# Minibinder variants against a bacterial Cys-tRNA(Pro)/Cys-tRNA(Cys) deacylase

The target is a bacterial Cys-tRNA(Pro)/Cys-tRNA(Cys) deacylase.

Target sequence: MAIAKTNAVRLLDRLGAPYELRDYEVDPEDLVAESVARKIGLPPEQVFKTLVARGDKHGVCLAVVPADCELDLKALAKATGDKKIDTVPLKEVEPLTGYIRGGVTAMGCKKAYPVYLEETAELFDLISVSAGVRGVQVLLAPGDYIRAVAARVAAIAKPRTG

Starting binder sequence: MIDLSRYRPDPEAARLEPDDPRYRYRELRYRADGRPGTLEIFKRIGGPEFRVRVVDADGRILASLRFDNLVEVLALYREFRANR

Folding the sequences together gives this model.
């Protein structure tokens, strides 16, 4: 079965950015990005999850970090210029982005939010992000991703401790 | 203080220049125990190897290291991030 193009993929087509799609079997009880990395055969450091955050001064932004990392909220606040920032409640994600949990991507969002990308992304030839639907990842060059979403690069991820 | 002796030394990395055509060069800034520094990362073009220099704020090379893949380089970088 052919994979239908999402808004994210249509954006990449318009930009002429080369990409590869990888599909995987969705387990509704396990949407964790590290599991996605395993299913598509990539190290979790190369697969990036997109989190929705809200700062006290500048509002909603998107934070893009490796699957095996946590978002460093202090570092993100410094990058955004907010005093305080936190991830939004899960119930707000779809209304804000147009994407459901497990399919959130910065590409082709309903509104144009500032995007912050963990700096280690630039070390890879290709990175993986959601295509905007559960079960499909997009692999593309980090430079093309940065151009597609006007990402600002910063050190915003921290390793998991446990 | 991060124990750099746990990593594989590569004295040849100390002599690399950022514009060496055999390598793609990138930098990541780090802080360790409040002190800034740079990881100088050389990826061998056409091969899996990485050579990395740990450089302090004064430009002194604290270690010259060899890695077989990027994930191992990131493990070192993440140690520095954890020790900020």
């Amino acid at each position: 079965m052919a994979i239908a193009k999402t808004n994210a993929v249509r954006l990449l087509d318009r930009l002429g950015a080369p990409y590869e799609l990888r599909d995987y079997e969705v387990d509704p009880e396990d949407l964790v990005a590290e599991s996605v990395a395993r299913k598509i055969g990539l190290p979790p450091e190369q697969v990036f999850k997109t989190l929705v955050a809200r700062g006290d001064k500048h509002g909603v932004c998107l934070a893009v970090v490796p699957a095996d990392c946590e978002l460093d909220l202090k570092a993100l606040a410094k990058a955004t210029g907010d005093k305080k920032i936190d991830t939004v409640p899960l119930k707000e994600v779809e209304p804000l982005t147009g994407y459901i949990r497990g399919g959130v991507t910065a590409m082709g969002c309903k509104k144009a939010y500032p995007v912050y990308l963990e700096e280690t992304a630039e070390l890879f030839d290709l990175i993986s992000v959601s295509a905007g639907v559960r079960g499909v990842q997009v692999l593309l060059a980090p430079g093309d991703y940065i151009r597609a979403v006007a990402a600002r690069v910063a050190a915003i991820a921290k390793p998991r401790t446990g | 203080m991060i124990d750099l002796s746990r990593y594989r030394p590569d004295p040849e990395a100390a002599r690399l220049e950022p514009d060496d055509p055999r390598y793609r060069y990138r930098e990541l800034r780090y802080r360790a125990d409040g002190r800034p520094g740079t990881l100088e990362i050389f990826k061998r073009i056409g091969g899996p190897e990485f050579r990395v220099r740990v450089v302090d704020a004064d430009g002194r090379i604290l270690a010259s290291l060899r890695f077989d893949n990027l994930v191992e380089v990131l493990a070192l970088y993440r140690e520095f991030r954890a020790n900020r």

All structures here are modeled, and every effect on binding is a computed estimate that no experiment has tested.

## Trial 1: Arg29Glu

Binder Arg29, on the first strand, only grazes target Glu119. The binder bearing Arg29Glu is predicted to engage the target about as tightly as the starting design, which remains the baseline. Glu29 makes no lasting contact, so the position seems too peripheral for its charge to matter.

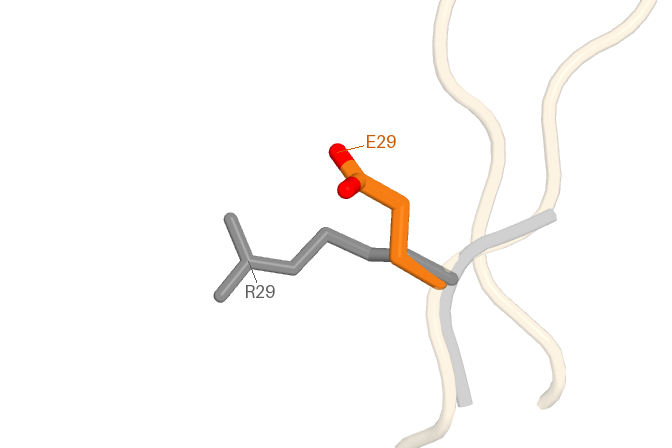
Arg29Glu, with no target residue near enough to draw; close-ups show the old side chain in gray, the new one in orange and any target residues in blue. In every panel, a dashed line is a polar contact in that particular model; the text goes by what most predictions agree on, which may be fewer bonds.

## Trial 2: Pro48Ser

Pro48 lies in a binder loop without a stable target contact. Against the baseline, Pro48Ser likely ties on predicted binding and is not kept. Ser48 also stays clear of the target. Salt bridges appear from binder Lys43 and Arg81 to target Asp125 and Glu119, respectively, without evident benefit.

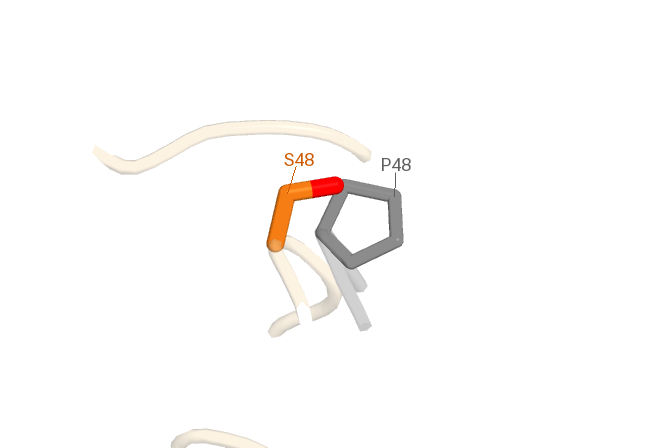
Pro48Ser, with no target residue close enough to show.

## Trial 3: Arg81Asn

Arg81, on the binder's second helix, forms a salt bridge with target Glu118, rests against Ala155 and hydrogen-bonds to the Ala157 backbone. The Arg81Asn variant probably binds less strongly, according to the model, and is dropped. It cannot be placed reliably on the target. Short, neutral asparagine may be unable to replace arginine's contacts in this design.

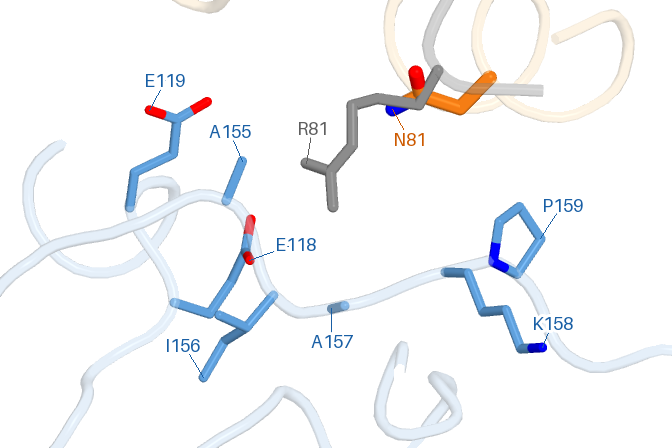
Arg81Asn, with target residues including Glu118, Ala155 and Ala157.

## Trial 4: Arg29Glu, Arg78Leu and Arg81Lys

Binder Arg29 brushes target Glu119. On the second helix, Arg78 pairs with target Asp68 and lies against Pro159, while Arg81 reaches target Glu118, Ala155 and Ala157. Together, Arg29Glu, Arg78Leu and Arg81Lys produce far looser predicted binding than the baseline and are discarded.

No dependable arrangement of the complex emerges. Arg29Glu alone is neutral, which points toward the helix changes without separating them. Leucine cannot form a salt bridge, and lysine offers fewer hydrogen-bonding options than arginine.

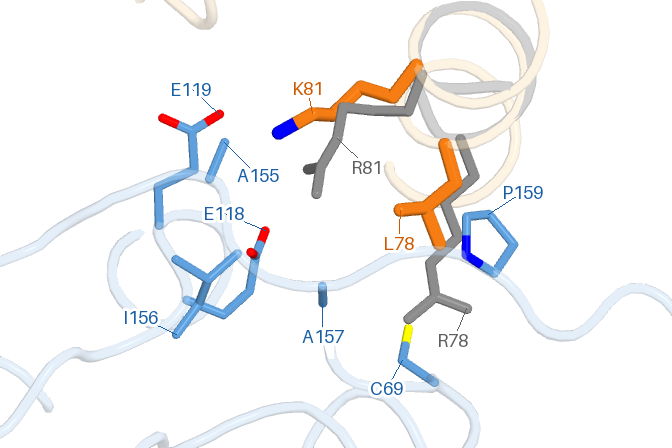
Arg81Lys and Arg78Leu laid onto the earlier design's pose, near target Cys69, Glu118, Ala157 and Pro159.

## Trial 5: Arg26Pro

Binder Arg26, on the first strand, hydrogen-bonds to the backbone of target Glu122 and leans on Leu123. With Arg26Pro, the binder is expected to hold the target about as firmly, so the baseline stands.

Pro26 only skims Leu123, and binder Val71 loses target Pro43 and Glu45. Other contacts may compensate: binder Arg24 takes over the Glu122 backbone bond, while the Arg29 backbone and Tyr77 gain contacts with target Glu119.

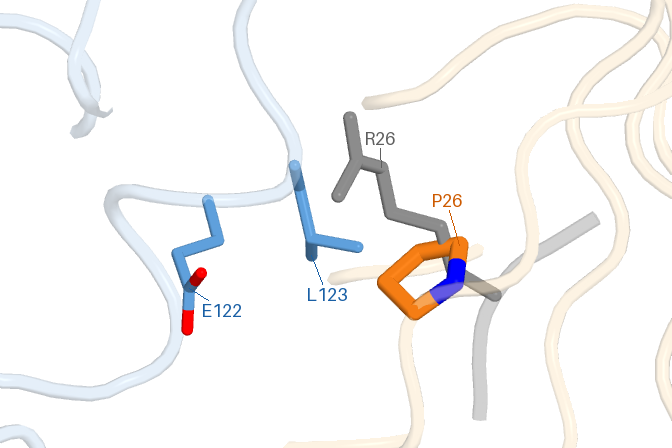
Arg26Pro beside target Glu122 and Leu123.

## Trial 6: Arg78Pro

Arg78 links the binder's second helix to target Asp68 and Pro159. The binder bearing Arg78Pro is predicted to engage the target less tightly than the baseline does, and is set aside.

Pro78 has no persistent partner, and the binder shifts. Its Leu70 trades target Leu123 for Glu45 and Thr120, and its Val71 moves from target Pro43 and Glu45 to Asp68. The lost salt bridge and proline's tendency to distort helices may both contribute.

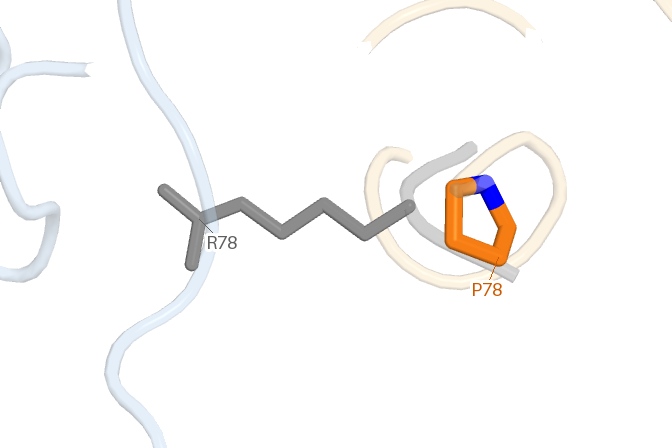
Arg78Pro, with the old binder laid onto the new pose and no target residue near enough to draw.

## Trial 7: Arg24Val, Val71Ala and Leu74Pro

Binder Arg24, on the first strand, forms a salt bridge with target Asp125. On the second helix, Val71 touches target Pro43 and Glu45, and Leu74 touches target Glu45, Thr120 and Phe124. Against the baseline, the combination of Arg24Val, Val71Ala and Leu74Pro likely loses heavily on predicted binding and is not kept.

The model finds no convincing placement. A mid-helix proline is a plausible cause, but the removed charge and trimmed packing surface could matter too.

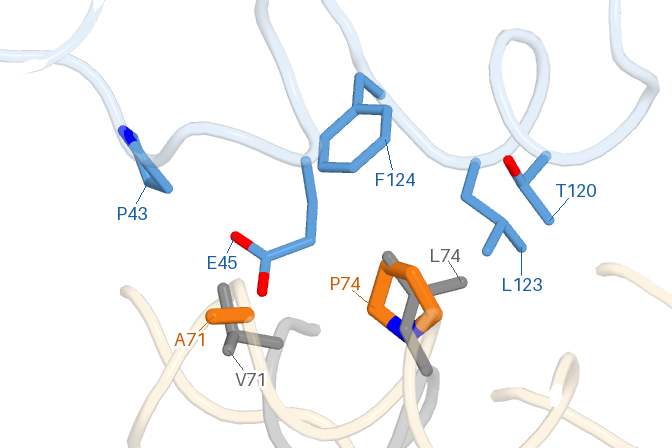
Leu74Pro and Val71Ala, with target Pro43, Glu45, Thr120, Leu123 and Phe124.

## Trial 8: Leu74Tyr

Binder Leu74 sits among target Glu45, Thr120 and Phe124. The Leu74Tyr variant is predicted to bind far less strongly, and leucine stays. Its position on the target is uncertain, but a reasonable inference is that tyrosine's large, rigid ring does not fit between the helix and this surface.

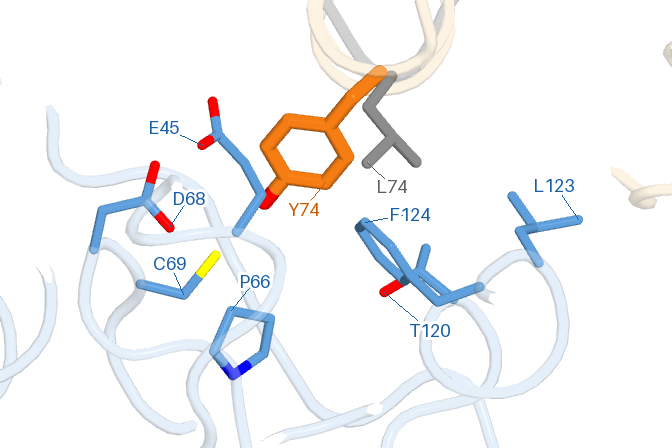
Leu74Tyr laid onto the earlier design's pose, near target Glu45, Thr120, Leu123 and Phe124.

## Trial 9: Arg26Lys

Binder Arg26 contacts target Leu123 and the Glu122 backbone. Compared with the baseline, Arg26Lys produces roughly equivalent computed binding and is not adopted. Lys26 keeps the Leu123 packing without the hydrogen bond, suggesting that this bond contributes little.

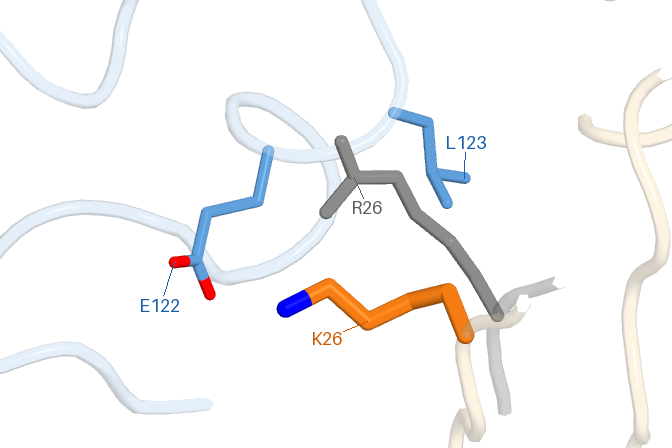
Arg26Lys beside target Glu122 and Leu123.

## Trial 10: Arg26Phe

Arg26Phe puts an aromatic ring in place of the same binder arginine beside target Glu122 and Leu123. With this change, the binder is predicted to hold the target more firmly, and it becomes the baseline.

Phe26 lies against Leu123, and a nonpolar ring probably suits that leucine better than a flexible charged chain or a short proline does. New salt bridges, from binder Lys43 to target Asp125 and binder Arg78 to target Glu45, may also help.

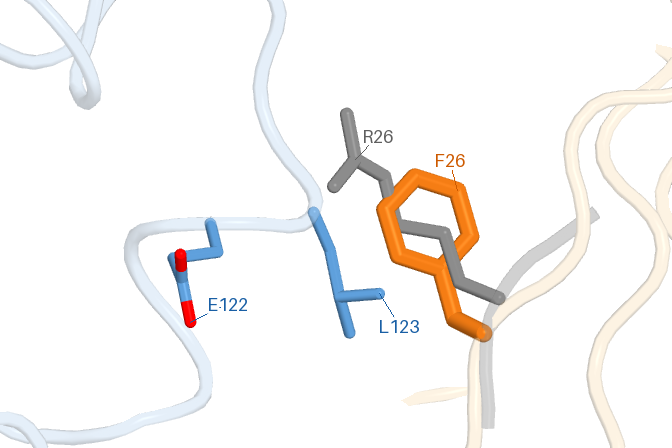
Arg26Phe beside target Glu122 and Leu123.

## Trial 11: Arg81Gln

In this baseline, binder Arg81 pairs with target Glu118 and hydrogen-bonds to the Ala157 backbone. The binder bearing Arg81Gln is expected to engage the target about as tightly as the baseline does, and arginine is retained.

Gln81 has no stable partner, and the binder sits differently. The contacts do not explain why glutamine is tolerated here when asparagine is costly in the starting design.

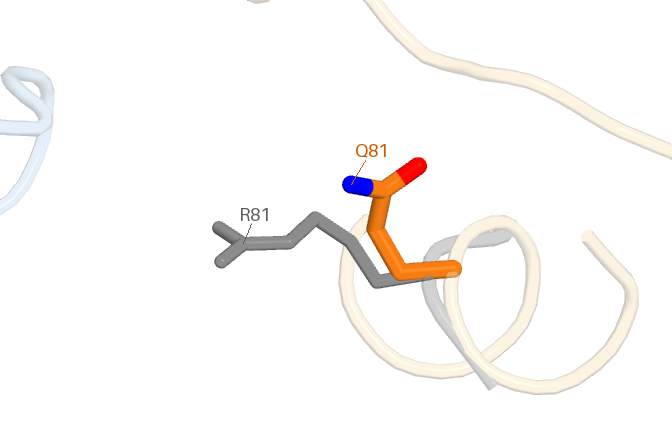
Arg81Gln, with the old binder laid onto the new pose and no target residue within drawing range.

## Trial 12: Tyr77Glu

Binder Tyr77, on the second helix, hydrogen-bonds to target Glu119 and rests on Thr120. Against the baseline, Tyr77Glu likely loses on modeled binding and is dropped.

The binder adopts another pose, with Glu77 near the like charge of target Asp125. Replacing a hydrogen-bond donor and its ring with a carboxylate probably suits this acidic surface poorly.

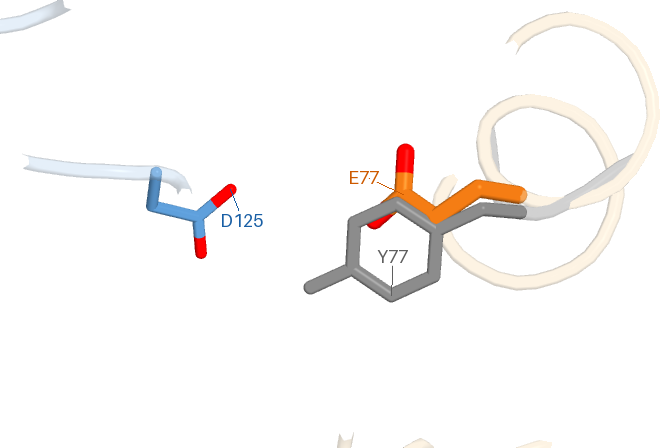
Tyr77Glu and target Asp125, with the old binder laid onto the new pose.

## Trial 13: Leu70Ala

Binder Leu70, early in the second helix, touches target Leu123 and Phe124. The Leu70Ala variant probably binds more strongly, according to the model, and the change joins Arg26Phe in the baseline.

Ala70 keeps both partners. Binder Phe50 and Leu74 now reach target Leu123, and binder Arg24 bonds to the target's Glu122 backbone. Meanwhile, binder Val71 and Arg78 lose target Glu45, and Leu74 loses target Phe124. The smaller side chain may let the binder settle more closely around Leu123.

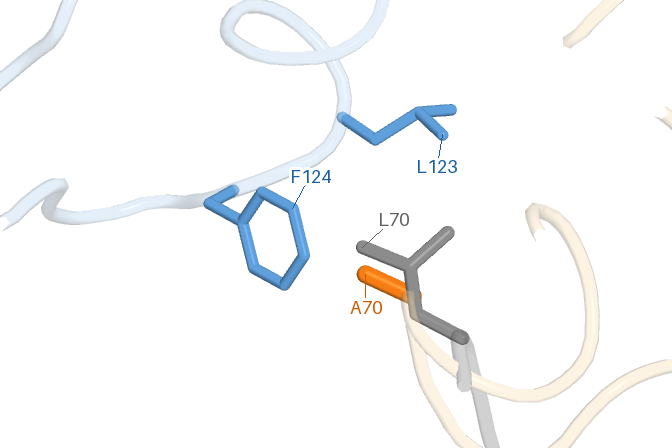
Leu70Ala beside target Leu123 and Phe124.

## Trial 14: Leu74Val

Binder Leu74 now contacts target Glu45, Thr120 and Leu123. Compared with the baseline, Leu74Val produces far tighter predicted binding and is carried forward.

Val74 keeps Glu45 and Thr120 and exchanges Leu123 for target Phe124, which binder Val71 also reaches. Valine generally favors helices less than leucine does, so the gain probably comes from a better fit. Limited space here would also account for the tyrosine result.

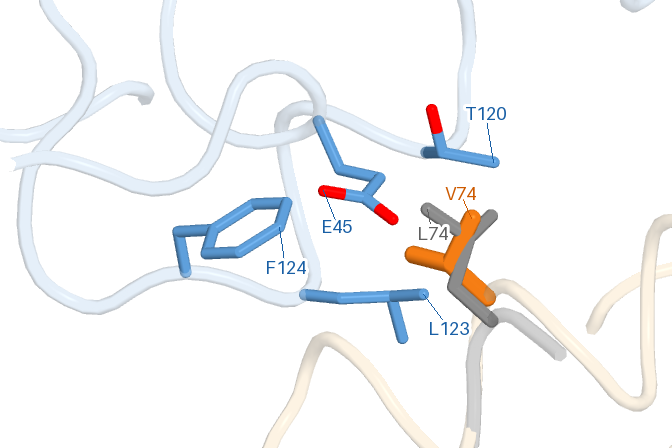
Leu74Val among target Glu45, Thr120, Leu123 and Phe124.

## Trial 15: Leu28Val

Binder Leu28, on the first strand, lies against target Glu119. With Leu28Val, the binder is predicted to hold the target about as firmly, leaving the baseline unchanged. Val28 preserves that contact, which may explain the tie. An added hydrogen bond from binder Tyr77 to target Glu118 brings no clear advantage.

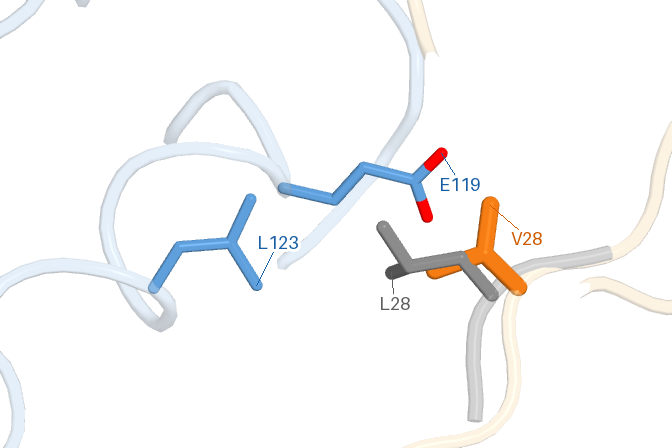
Leu28Val beside target Glu119 and Leu123.

## Trial 16: Ala70Lys

Binder Ala70 presents its methyl group to target Leu123 and Phe124. The binder bearing Ala70Lys is predicted to engage the target far less tightly than the baseline does, so alanine stays. The model cannot settle on a placement. Lysine probably crowds this spot and brings a charge against nonpolar side chains.

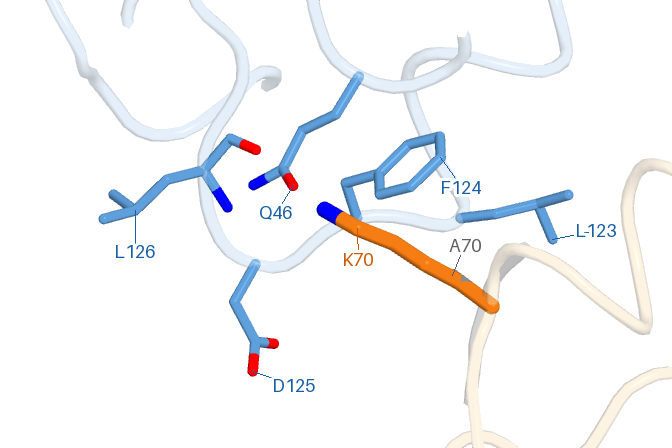
Ala70Lys laid onto the earlier design's pose, near target Leu123, Phe124 and Asp125.

## Trial 17: Phe26Leu, Leu28Phe and Phe50Tyr

On the binder's sheet, Phe26 touches target Glu122 and Leu123, Leu28 touches target Glu119, and third-strand Phe50 touches target Leu123. Against the baseline, the combination of Phe26Leu, Leu28Phe and Phe50Tyr likely wins on predicted binding, and all three are kept.

Leu26 retains both partners, Phe28 spans target Glu119 and Leu123, and Tyr50 adds a hydrogen bond to the Leu123 backbone while still packing there. Binder Tyr77 gains a bond to target Glu118, and Val74 loses target Thr120. Fuller enclosure of Leu123 may explain the gain, though no single change can be credited.

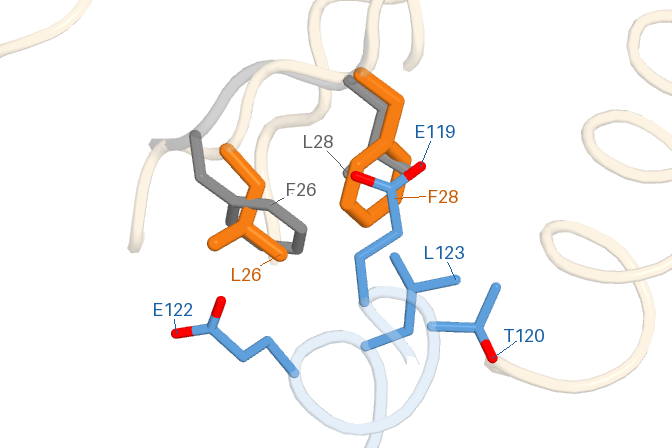
Leu28Phe and Phe26Leu, with target Glu119, Thr120, Glu122 and Leu123.

## Trial 18: Leu26Trp, Lys43Tyr and Val71Leu

Binder Leu26 rests on target Glu122 and Leu123, and Val71 on target Pro43 and Glu45. Binder Lys43, on the second strand, touches target Leu123 and pairs with Asp125. The variant with Leu26Trp, Lys43Tyr and Val71Leu is expected to bind far less strongly and is discarded.

Trp26 keeps its partners, Leu71 adds target Phe124, and Tyr43 makes only a hydrogen bond to Asp125. Binder Ile41 and Tyr50 also stop packing against target Leu123. Added bulk may pry this cluster apart, and the salt bridge is gone, but the individual effects cannot be separated.

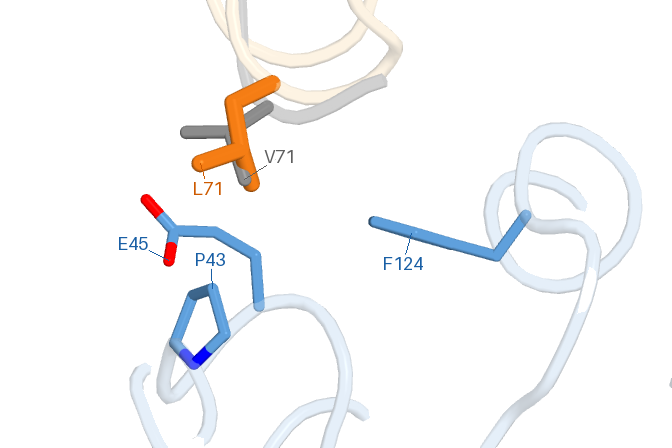
Val71Leu beside target Pro43, Glu45 and Phe124.

## The best design

The design from trial 17 ranks best overall, with far stronger predicted binding than the start. Its net changes are Arg26Leu, Leu28Phe, Phe50Tyr, Leu70Ala and Leu74Val, and its interface is modeled with confidence.

Final binder sequence: MIDLSRYRPDPEAARLEPDDPRYRYLEFRYRADGRPGTLEIFKRIGGPEYRVRVVDADGRILASLRFDNAVEVVALYREFRANR

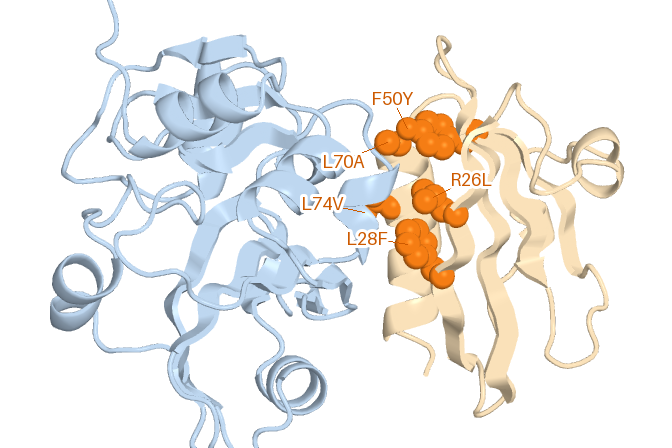
The whole final complex, with the target pale blue, the binder pale orange and side chains that differ from the start as orange spheres.

## What this target wants from a binder

The predictions favor a largely nonpolar cradle around target Leu123, formed by binder Leu26, Phe28, Ile41, Lys43, Tyr50, Ala70 and Val73. Phenylalanine improves on arginine at position 26, while Leu26, Phe28 and Tyr50 are supported only as a set. Facing target Phe124, compact nonpolar side chains are preferred: alanine at binder position 70 and valine at 74. Beside them, Val71 covers target Pro43 and Glu45.

Around this center, the models favor positive charges and hydrogen-bond donors. Binder Lys43 pairs with target Asp125, Arg78 with target Asp68, and Tyr77 with target Glu118 and Glu119. Binder Arg81 ends up reaching target Asp72 and the Ala157 backbone, although the glutamine tie suggests it is not always essential.

The predictions argue against tyrosine at binder position 74, lysine at 70, glutamate at 77, asparagine at 81, proline within the second helix, and enlarging positions 26, 43 and 71 together. The changes tried at peripheral positions 29 and 48 make little difference on their own.